Target, a DUF2188 domain-containing protein from Bacteroidota: MGRPSTKPKDLRDGFYIEVRNKNQRTAIKIRRDTKEQLILAIEEYRKNKEVTVLGESKKGKMIEIPGVS

Starting antibody Fv, heavy and light variable domains: VH: QVQLVQSGAEVKKPGSSVKVSCKASGYTFTDYSMNWVRQAPGQGLEYLGIIFIRTGGANYNEKFKGRVTITADKSTSTAYMELSSLRSEDTAVYYCARKEGKFTRNPKHFDVWGQGTMVTVSS VL: DVVMTQSPLSLPVTLGQPASISCRSSQSVQDVLGINFLYWFQQRPGQSPRRLIYQATKRDSGVPDRFSGSGSGTDFTLKISRVEAEDVGVYYCMQDMEFPVTFGQGTKLEIK

Here is the predicted structure of the unmutated complex.
């Protein structure tokens, strides 16, 4: 088994991406309530920014979002 | 070349457990998820669950009622599927299949499959 | 769970003739952007499944152009314009829009 990070993610339930300006190292986490809202946010942000899908936070675990990644 | 190589065939007694391995090579293991699918003799394909390698987050088909556990070892690029409380109807070929874990406008999923592992459960 | 229903389940075809396989889902597998998370796989005897079509209509690399996919939402079709001997096997549709991933029952294609 691979080793997880030293601390579990404690994000509230929801759908998450990271958004970064191309010239910046830091990124901002963006949360949406639904998969559909996240997909629309991805399309809007990616016009000008780098977008990374993080997943769905569900009871403290980050899992894959079906139909997205 | 991308490859998924699974552990060898197993014969098990009812009530025991089996753990099947799936070793990945030729790609960045943490960029993908690993999925497990089985196929009973002469039957169709049945989905067991997924592990998101980067986070270790797993999600399971509720049909298996907590009998399936999917894990991964990043240091060896190997995913594992363990099925407990085996029954004769669990006799099947078990496949691993990868799925891209990064967002893409052109989602291509289940592009590479392992060779399959026959698990026979006989009383 | 999203139920995937294939028709027919057994498909004997004369060599060189067309074949058509239907797949219907119990709910839409199309996302808000219009992408269909519908896939077709071929499983030759004794082999692992091989992806043929992704996003309902797009042929995978190395898949002959006699294979085509069509449909959207809940109603999908895989067509083989001229069946060849190497096409013998079982064909599955699959959705990856909703967890868990689900497959159709399979369509066994045989040369008669």
């Amino acid at each position: 088994m691979g080793r997880p990070s030293t601390k579990p993610k404690d994000l509230r339930d929801g759908f998450y991406i990271e958004v970064r300006n191309k010239n910046q190292r830091t990124a901002i986490k963006i949360r949406r309530d639904t998969k559909e809202q996240l997909i629309l946010a991805i399309e809007e942000y990616r016009k000008n920014k780098e977008v990374t899908v993080l997943g769905e936070s569900k009871k403290g675990k980050m899992i894959e979002i079906p139909g997205v990644s | 070349q991308v490859q998924l190589v699974q552990s060898g065939a197993e014969v098990k007694k009812p009530g025991s457990s089996v753990k099947v391995s799936c070793k990945a090579s030729g790609y960045t293991f943490t960029d993908y998820s690993m999925n497990w699918v089985r196929q009973a003799p002469g039957q169709g394909l049945e989905y067991l669950g997924i592990i998101f390698i980067r986070t270790g987050g797993a999600n399971y088909n509720e049909k298996f009622k907590g009998r399936v556990t999917i894990t991964a070892d990043k240091s060896t690029s190997t995913a594992y599927m363990e099925l407990s409380s085996l029954r004769s109807e669990d006799t099947a070929v078990y496949y691993c299949a990868r799925k891209e874990g990064k967002f893409t406008r052109n989602p291509k999923h289940f592009d590479v499959w392992g060779q399959g592992t026959m698990v026979t459960v006989s009383s | 769970d999203v139920v995937m229903t294939q028709s027919p389940l057994s498909l004997p075809v004369t060599l060189g003739q067309p074949a058509s396989i239907s797949c219907r889902s119990s709910q839409s597998v199309q996302d808000v952007l219009g992408i269909n998370f519908l896939y077709w796989f071929q499983q030759r005897p004794g082999q692992s499944p091989r992806r043929l079509i992704y996003q309902a209509t797009k042929r995978d690399s190395g898949v002959p152009d006699r294979f085509s996919g069509s449909g959207s939402g809940t109603d999908f079709t895989l067509k083989i314009s001229r069946v060849e001997a190497e096409d013998v096997g079982v064909y599955y549709c699959m959705q990856d829009m909703e967890f868990p991933v689900t497959f159709g029952q399979g369509t066994k294609l045989e040369i008669k």

The site had two parts. The light chain met a target helix bearing K35, I39, L40 and E43, together with the tail at P66 and G67. The heavy chain reached target strand residues V53, L54 and M62, touched the helix at I42 and R46, and surrounded E64. Numbering is sequential along each chain. All structures and changes in binding described here were predicted, not measured.

Each mutant was built from and compared with the reference, the best design up to that point.

## Heavy T55Q + light V32L

Heavy T55 lay against target M62 and hydrogen-bonded to its backbone, while light V32 rested on target I39 and L40. Carrying both swaps, the binder formed a far weaker predicted interaction than the starting reference. No reliable pose emerged. The longer side chains may have crowded the site, but neither could be blamed individually.

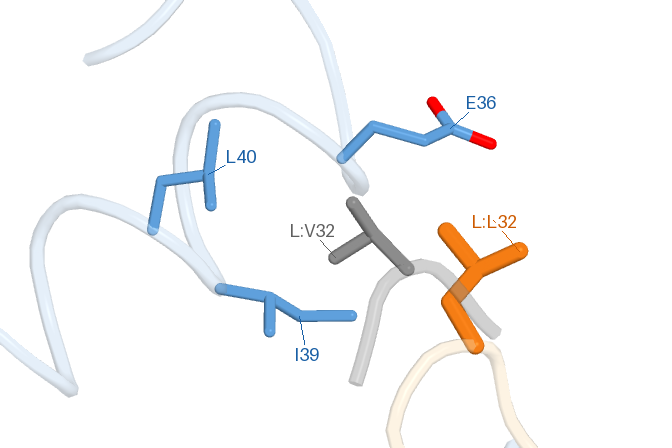
Light V32L is shown with the old side chain gray, the new one orange and target E36, I39 and L40 blue. Throughout, dashed lines are the polar contacts of just the one model drawn; the description keeps to bonds found in a majority of the models.

## Heavy K102A + light V32Y

Heavy K102 only grazed target S69, and light V32 sat on target I39 and L40. With these swaps, predicted affinity fell sharply. The complex could not be modelled with confidence. Tyrosine may have been too bulky for the helix surface, although losing the lysine could also have mattered.

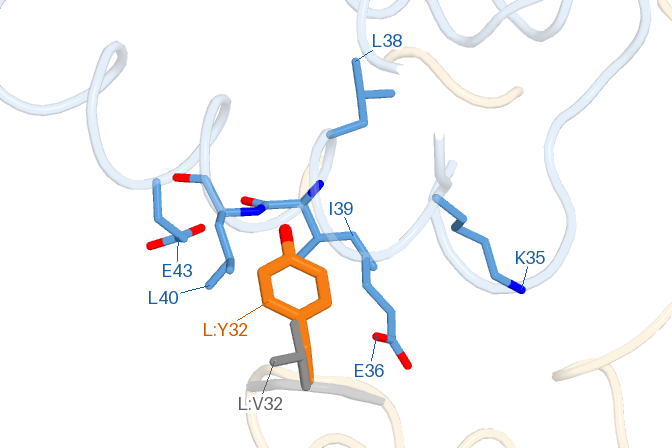
Light V32Y is laid onto the earlier pose, near target E36, I39, L40 and E43.

## Light D31N

Light D31 made only glancing contact with target I39 and G67. The D31N mutant showed far better predicted binding and became the reference. The asparagine packed against target I39 and hydrogen-bonded to the G67 backbone. Light F37 gained contact with target V68 and S69, and heavy N59 with target I63, although heavy R105 lost its salt bridge to target E43. A neutral amide, which can donate hydrogen bonds, probably cost less to bury beside isoleucine than a carboxylate.

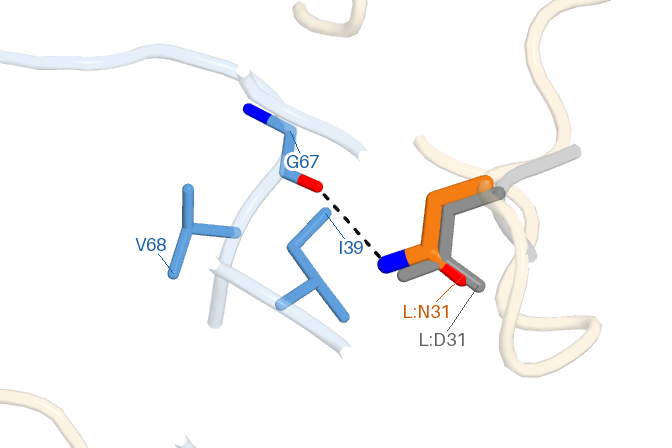
Light D31N appears with target I39, G67 and V68.

## Heavy H109L + light M97W

Heavy H109 brushed target S69, and the backbone of light M97 hydrogen-bonded to target K35. For this mutant, computed binding was weaker than that of the reference. The leucine found no lasting contact. The tryptophan kept the backbone bond and spread over target K35, E36, I39 and G67, but light N31 lost its hold on the last two. The large ring may have displaced better interactions than it supplied.

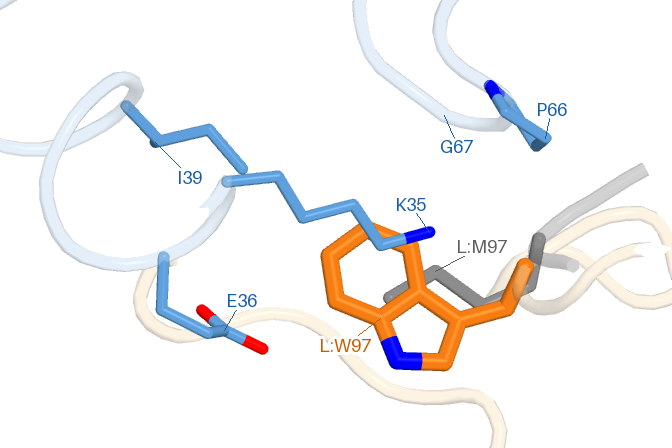
Light M97W appears with target K35, E36, I39 and G67.

## Heavy T55S + light V32I

Heavy T55 engaged target M62, and light V32 touched target I39 and L40. Carrying these swaps, the binder matched the reference in predicted binding, and neither was kept. Serine preserved both the packing and the hydrogen bond at target M62, while isoleucine added contact with target E36. Retaining a small hydroxyl residue and a beta-branched one apparently preserved the fit.

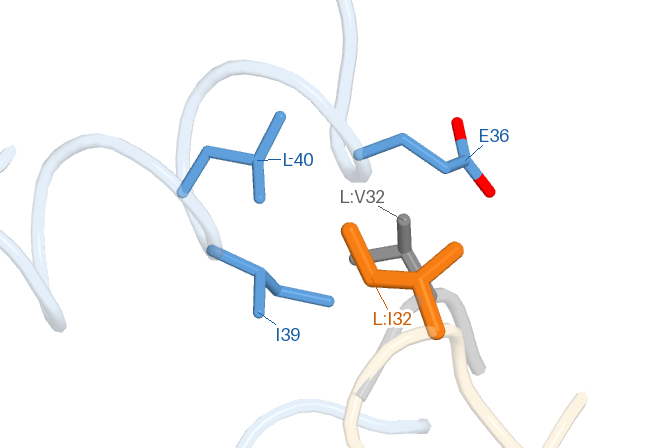
Light V32I is drawn beside target E36, I39 and L40.

## Heavy I50M + heavy F103H + light D96S

Heavy I50 touched target E64, heavy F103 lay against target R46, V53, V68 and S69, and light D96 shared a backbone hydrogen bond with target G67. With the three swaps, predicted affinity fell. Methionine and serine maintained the old contacts, but histidine merely skimmed target R46 and S69. Lost nonpolar packing at heavy 103 was a plausible cause, though that swap was not tested alone.

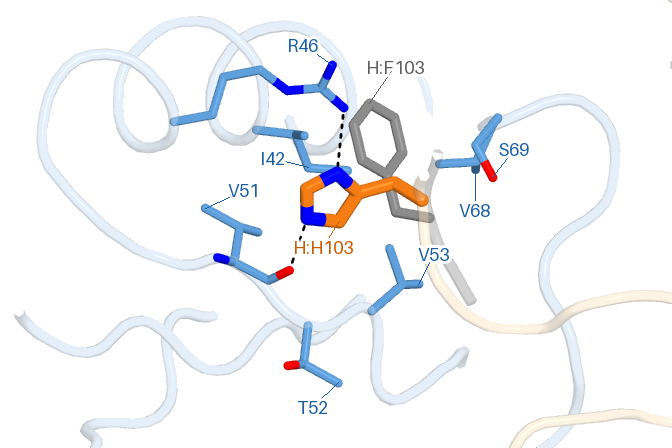
Heavy F103H is drawn among target residues including R46, V53, V68 and S69.

## Heavy G101L

Heavy G101 had no consistent contact with the target. The G101L mutant showed poorer predicted binding. Yet the leucine backbone hydrogen-bonded to that of target V53, and heavy F52 gained packing against target L54 and G55. These contacts did not explain the decline.

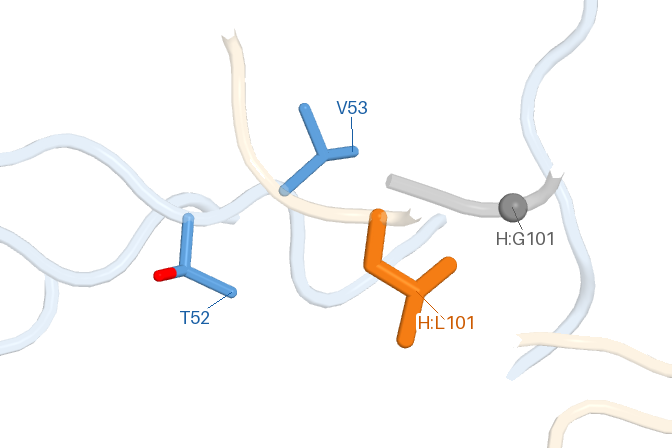
Heavy G101L appears beside target T52 and V53.

## Light F37P

Light F37 covered target G67, V68 and S69. This mutant's computed binding was on par with that of the reference, which stayed in place. Proline touched only target G67, while light Q55 gained a hydrogen bond to the target S69 backbone. The aromatic ring seemed dispensable, perhaps because its neighbours compensated.

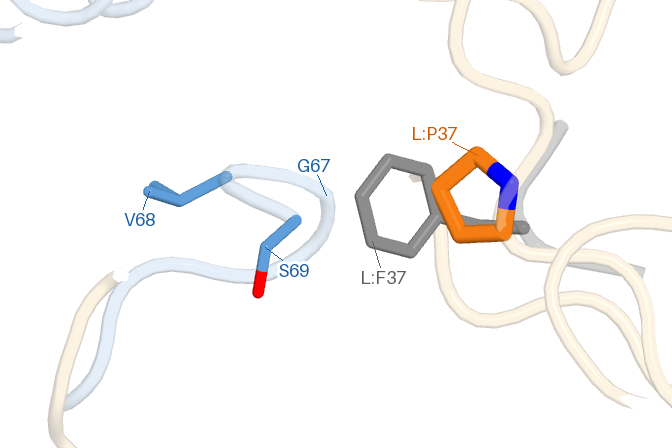
Light F37P is shown with target G67, V68 and S69.

## Heavy I50L + light L33I + light F37N

Heavy I50 met target E64, light L33 met target I39 and E43, and light F37 lay along the target's tail. Carrying all three swaps, the binder was predicted to bind about as well as the reference, and none was retained. Both aliphatic replacements kept their contacts. The asparagine touched target G67 and bonded to its backbone, while light N31 gained a bond to the target V68 backbone. Hydrogen bonding may have offset the lost ring packing.

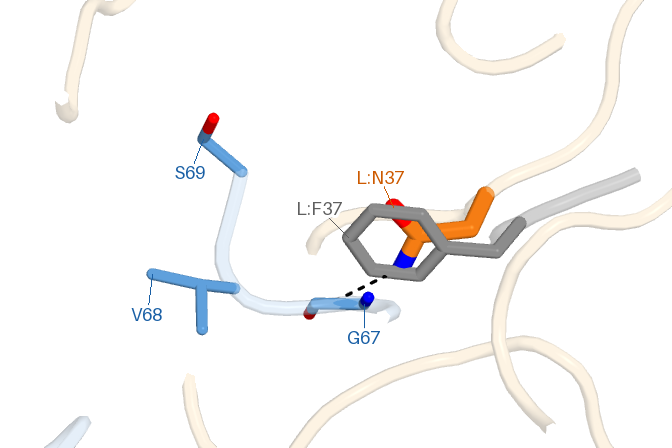
Light F37N is drawn with target G67, V68 and S69.

## Heavy P107I

Heavy P107 rested against target S69. With P107I, predicted affinity stayed about where it was, leaving the reference unchanged. Isoleucine made no persistent target contact, suggesting that the proline's contact had contributed little.

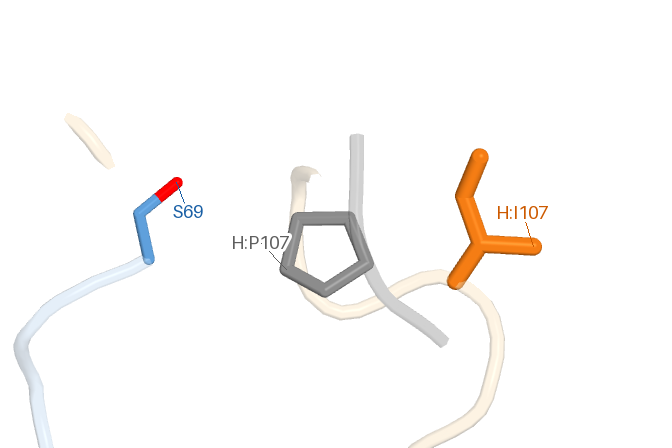
Heavy P107I appears with target S69.

## Light F37R

The ring of light F37 spanned target G67 through S69. The F37R mutant showed poorer modelled binding. Arginine touched target G67 and hydrogen-bonded to the S69 backbone, but light N31 lost its packing against target I39. Since proline and asparagine had been tolerated, arginine's charge or length was a likelier cause than removal of the ring.

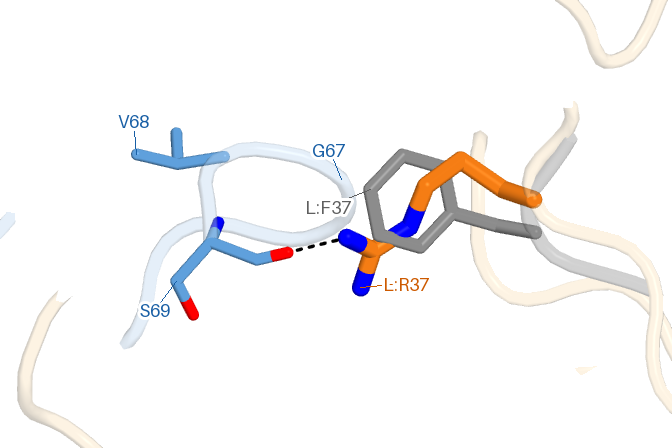
Light F37R is shown beside target G67, V68 and S69.

## Heavy K99N

Heavy K99 lay against target E64 and formed a salt bridge with it. Here, computed binding was weaker than that of the reference. The shorter, neutral asparagine scarcely reached the glutamate. Heavy S33 gained a hydrogen bond to target E64, but this apparently could not replace the charge pair.

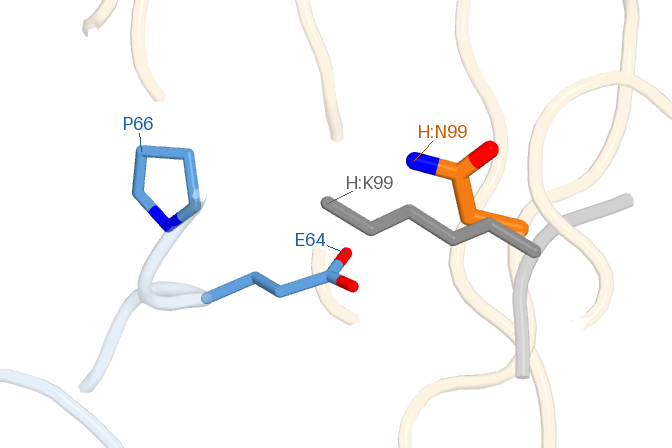
Heavy K99N is drawn with target E64 and P66.

## Heavy G57V + heavy N59A

Heavy G57 lightly touched target M62 and I63, and heavy N59 packed against the latter. Carrying these swaps, the binder formed a far weaker predicted interaction than the reference. Valine only grazed target M62, alanine made no stable contact, and heavy T55 lost both its packing and its hydrogen bond to target M62. Replacing glycine may have distorted the loop, but that effect could not be separated from the loss of asparagine.

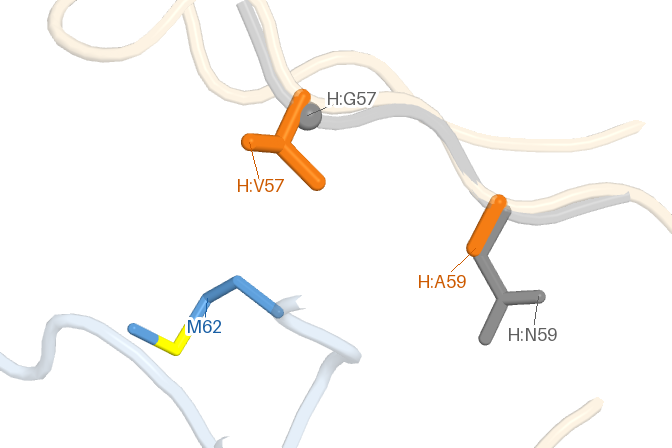
Heavy G57V + heavy N59A appear with target M62, the old binder laid onto the new pose.

## Heavy F52L + light M97L

Heavy F52 contacted target I63 and E64, while light M97 bonded through its backbone to target K35. With this pair, predicted affinity rose, and the mutant became the reference. Heavy L52 kept both contacts and added target M62, nearby heavy R54 engaged target L54, and light L97 retained the backbone bond. Leucine may have fitted the target strand better than a flat ring, although neither swap was isolated.

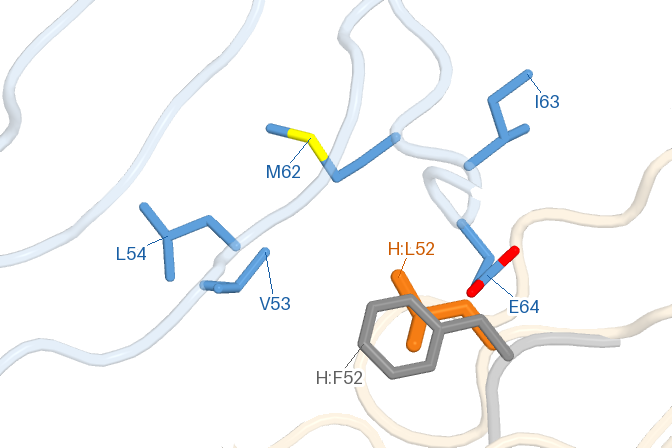
Heavy F52L is shown with target L54, M62, I63 and E64.

## Heavy G101L + heavy F103V + light L97M

In the new reference, heavy G101 brushed target V53, heavy F103 touched target R46 and S69, and the light L97 backbone bonded to target K35. The triple mutant showed better predicted binding and became the reference. Heavy L101 and V103 formed backbone-to-backbone hydrogen bonds with target V53 and V51, respectively, and the valine nestled among target I42, R46, V51 and S69. The restored light M97 kept its backbone bond. Heavy R54 exchanged its hold on target L54 for a salt bridge with target E18, and light N31 lost its bond to target G67.

Heavy G101L alone had been unfavorable, so its effect may have depended on context. The smaller valine possibly let the loop pair along the target strand.

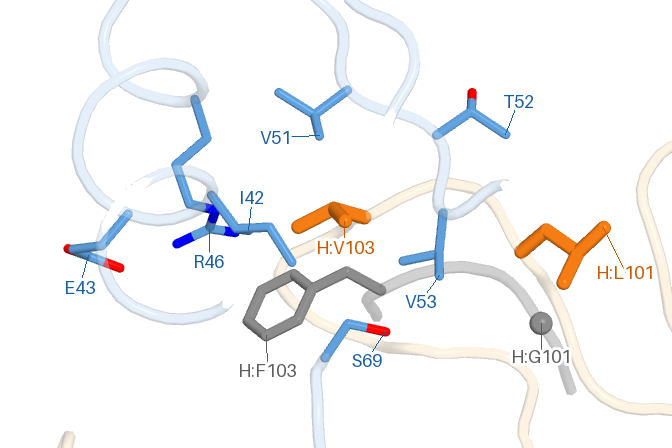
Heavy F103V + heavy G101L are drawn with target I42, R46, V51, V53 and S69.

## The final design and the target's preferences

The best design carried light D31N + heavy F52L + heavy G101L + heavy F103V. Its interface was modelled with confidence, and its predicted binding was far better than that of the start.

Final sequence: VH: QVQLVQSGAEVKKPGSSVKVSCKASGYTFTDYSMNWVRQAPGQGLEYLGIILIRTGGANYNEKFKGRVTITADKSTSTAYMELSSLRSEDTAVYYCARKELKVTRNPKHFDVWGQGTMVTVSS VL: DVVMTQSPLSLPVTLGQPASISCRSSQSVQNVLGINFLYWFQQRPGQSPRRLIYQATKRDSGVPDRFSGSGSGTDFTLKISRVEAEDVGVYYCMQDMEFPVTFGQGTKLEIK

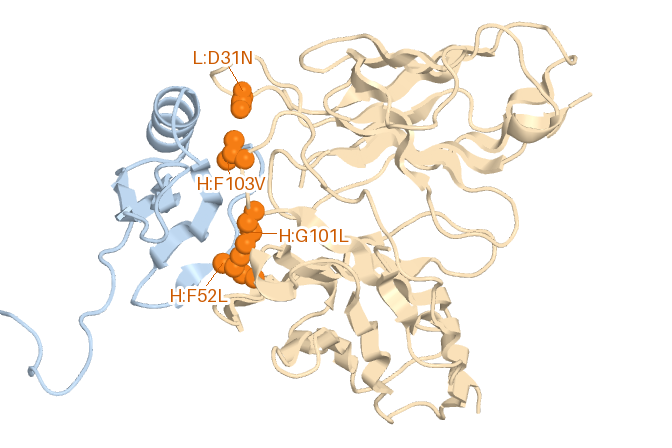
The final complex shows the target in pale blue, the binder in pale orange and side chains differing from the start as orange spheres.

Against the target helix, the predictions favored neutral asparagine over aspartate at light 31, beside valine or isoleucine at light 32 and an aliphatic residue at light 33. Opposite target E64, they favored a positive lysine at heavy 99. Around target M62 and I63, the preferred combination was leucine at heavy 52, a small hydroxyl residue at heavy 55, and retention of heavy G57 and N59. Along target V51 to V53, it was heavy L101 with V103, bonded through their backbones.

Light 37 and heavy 107 allowed some variation. The predictions disfavored arginine at light 37 and heavy G101L alone and, less certainly because other swaps accompanied them, leucine or tyrosine at light 32, tryptophan at light 97 and histidine at heavy 103.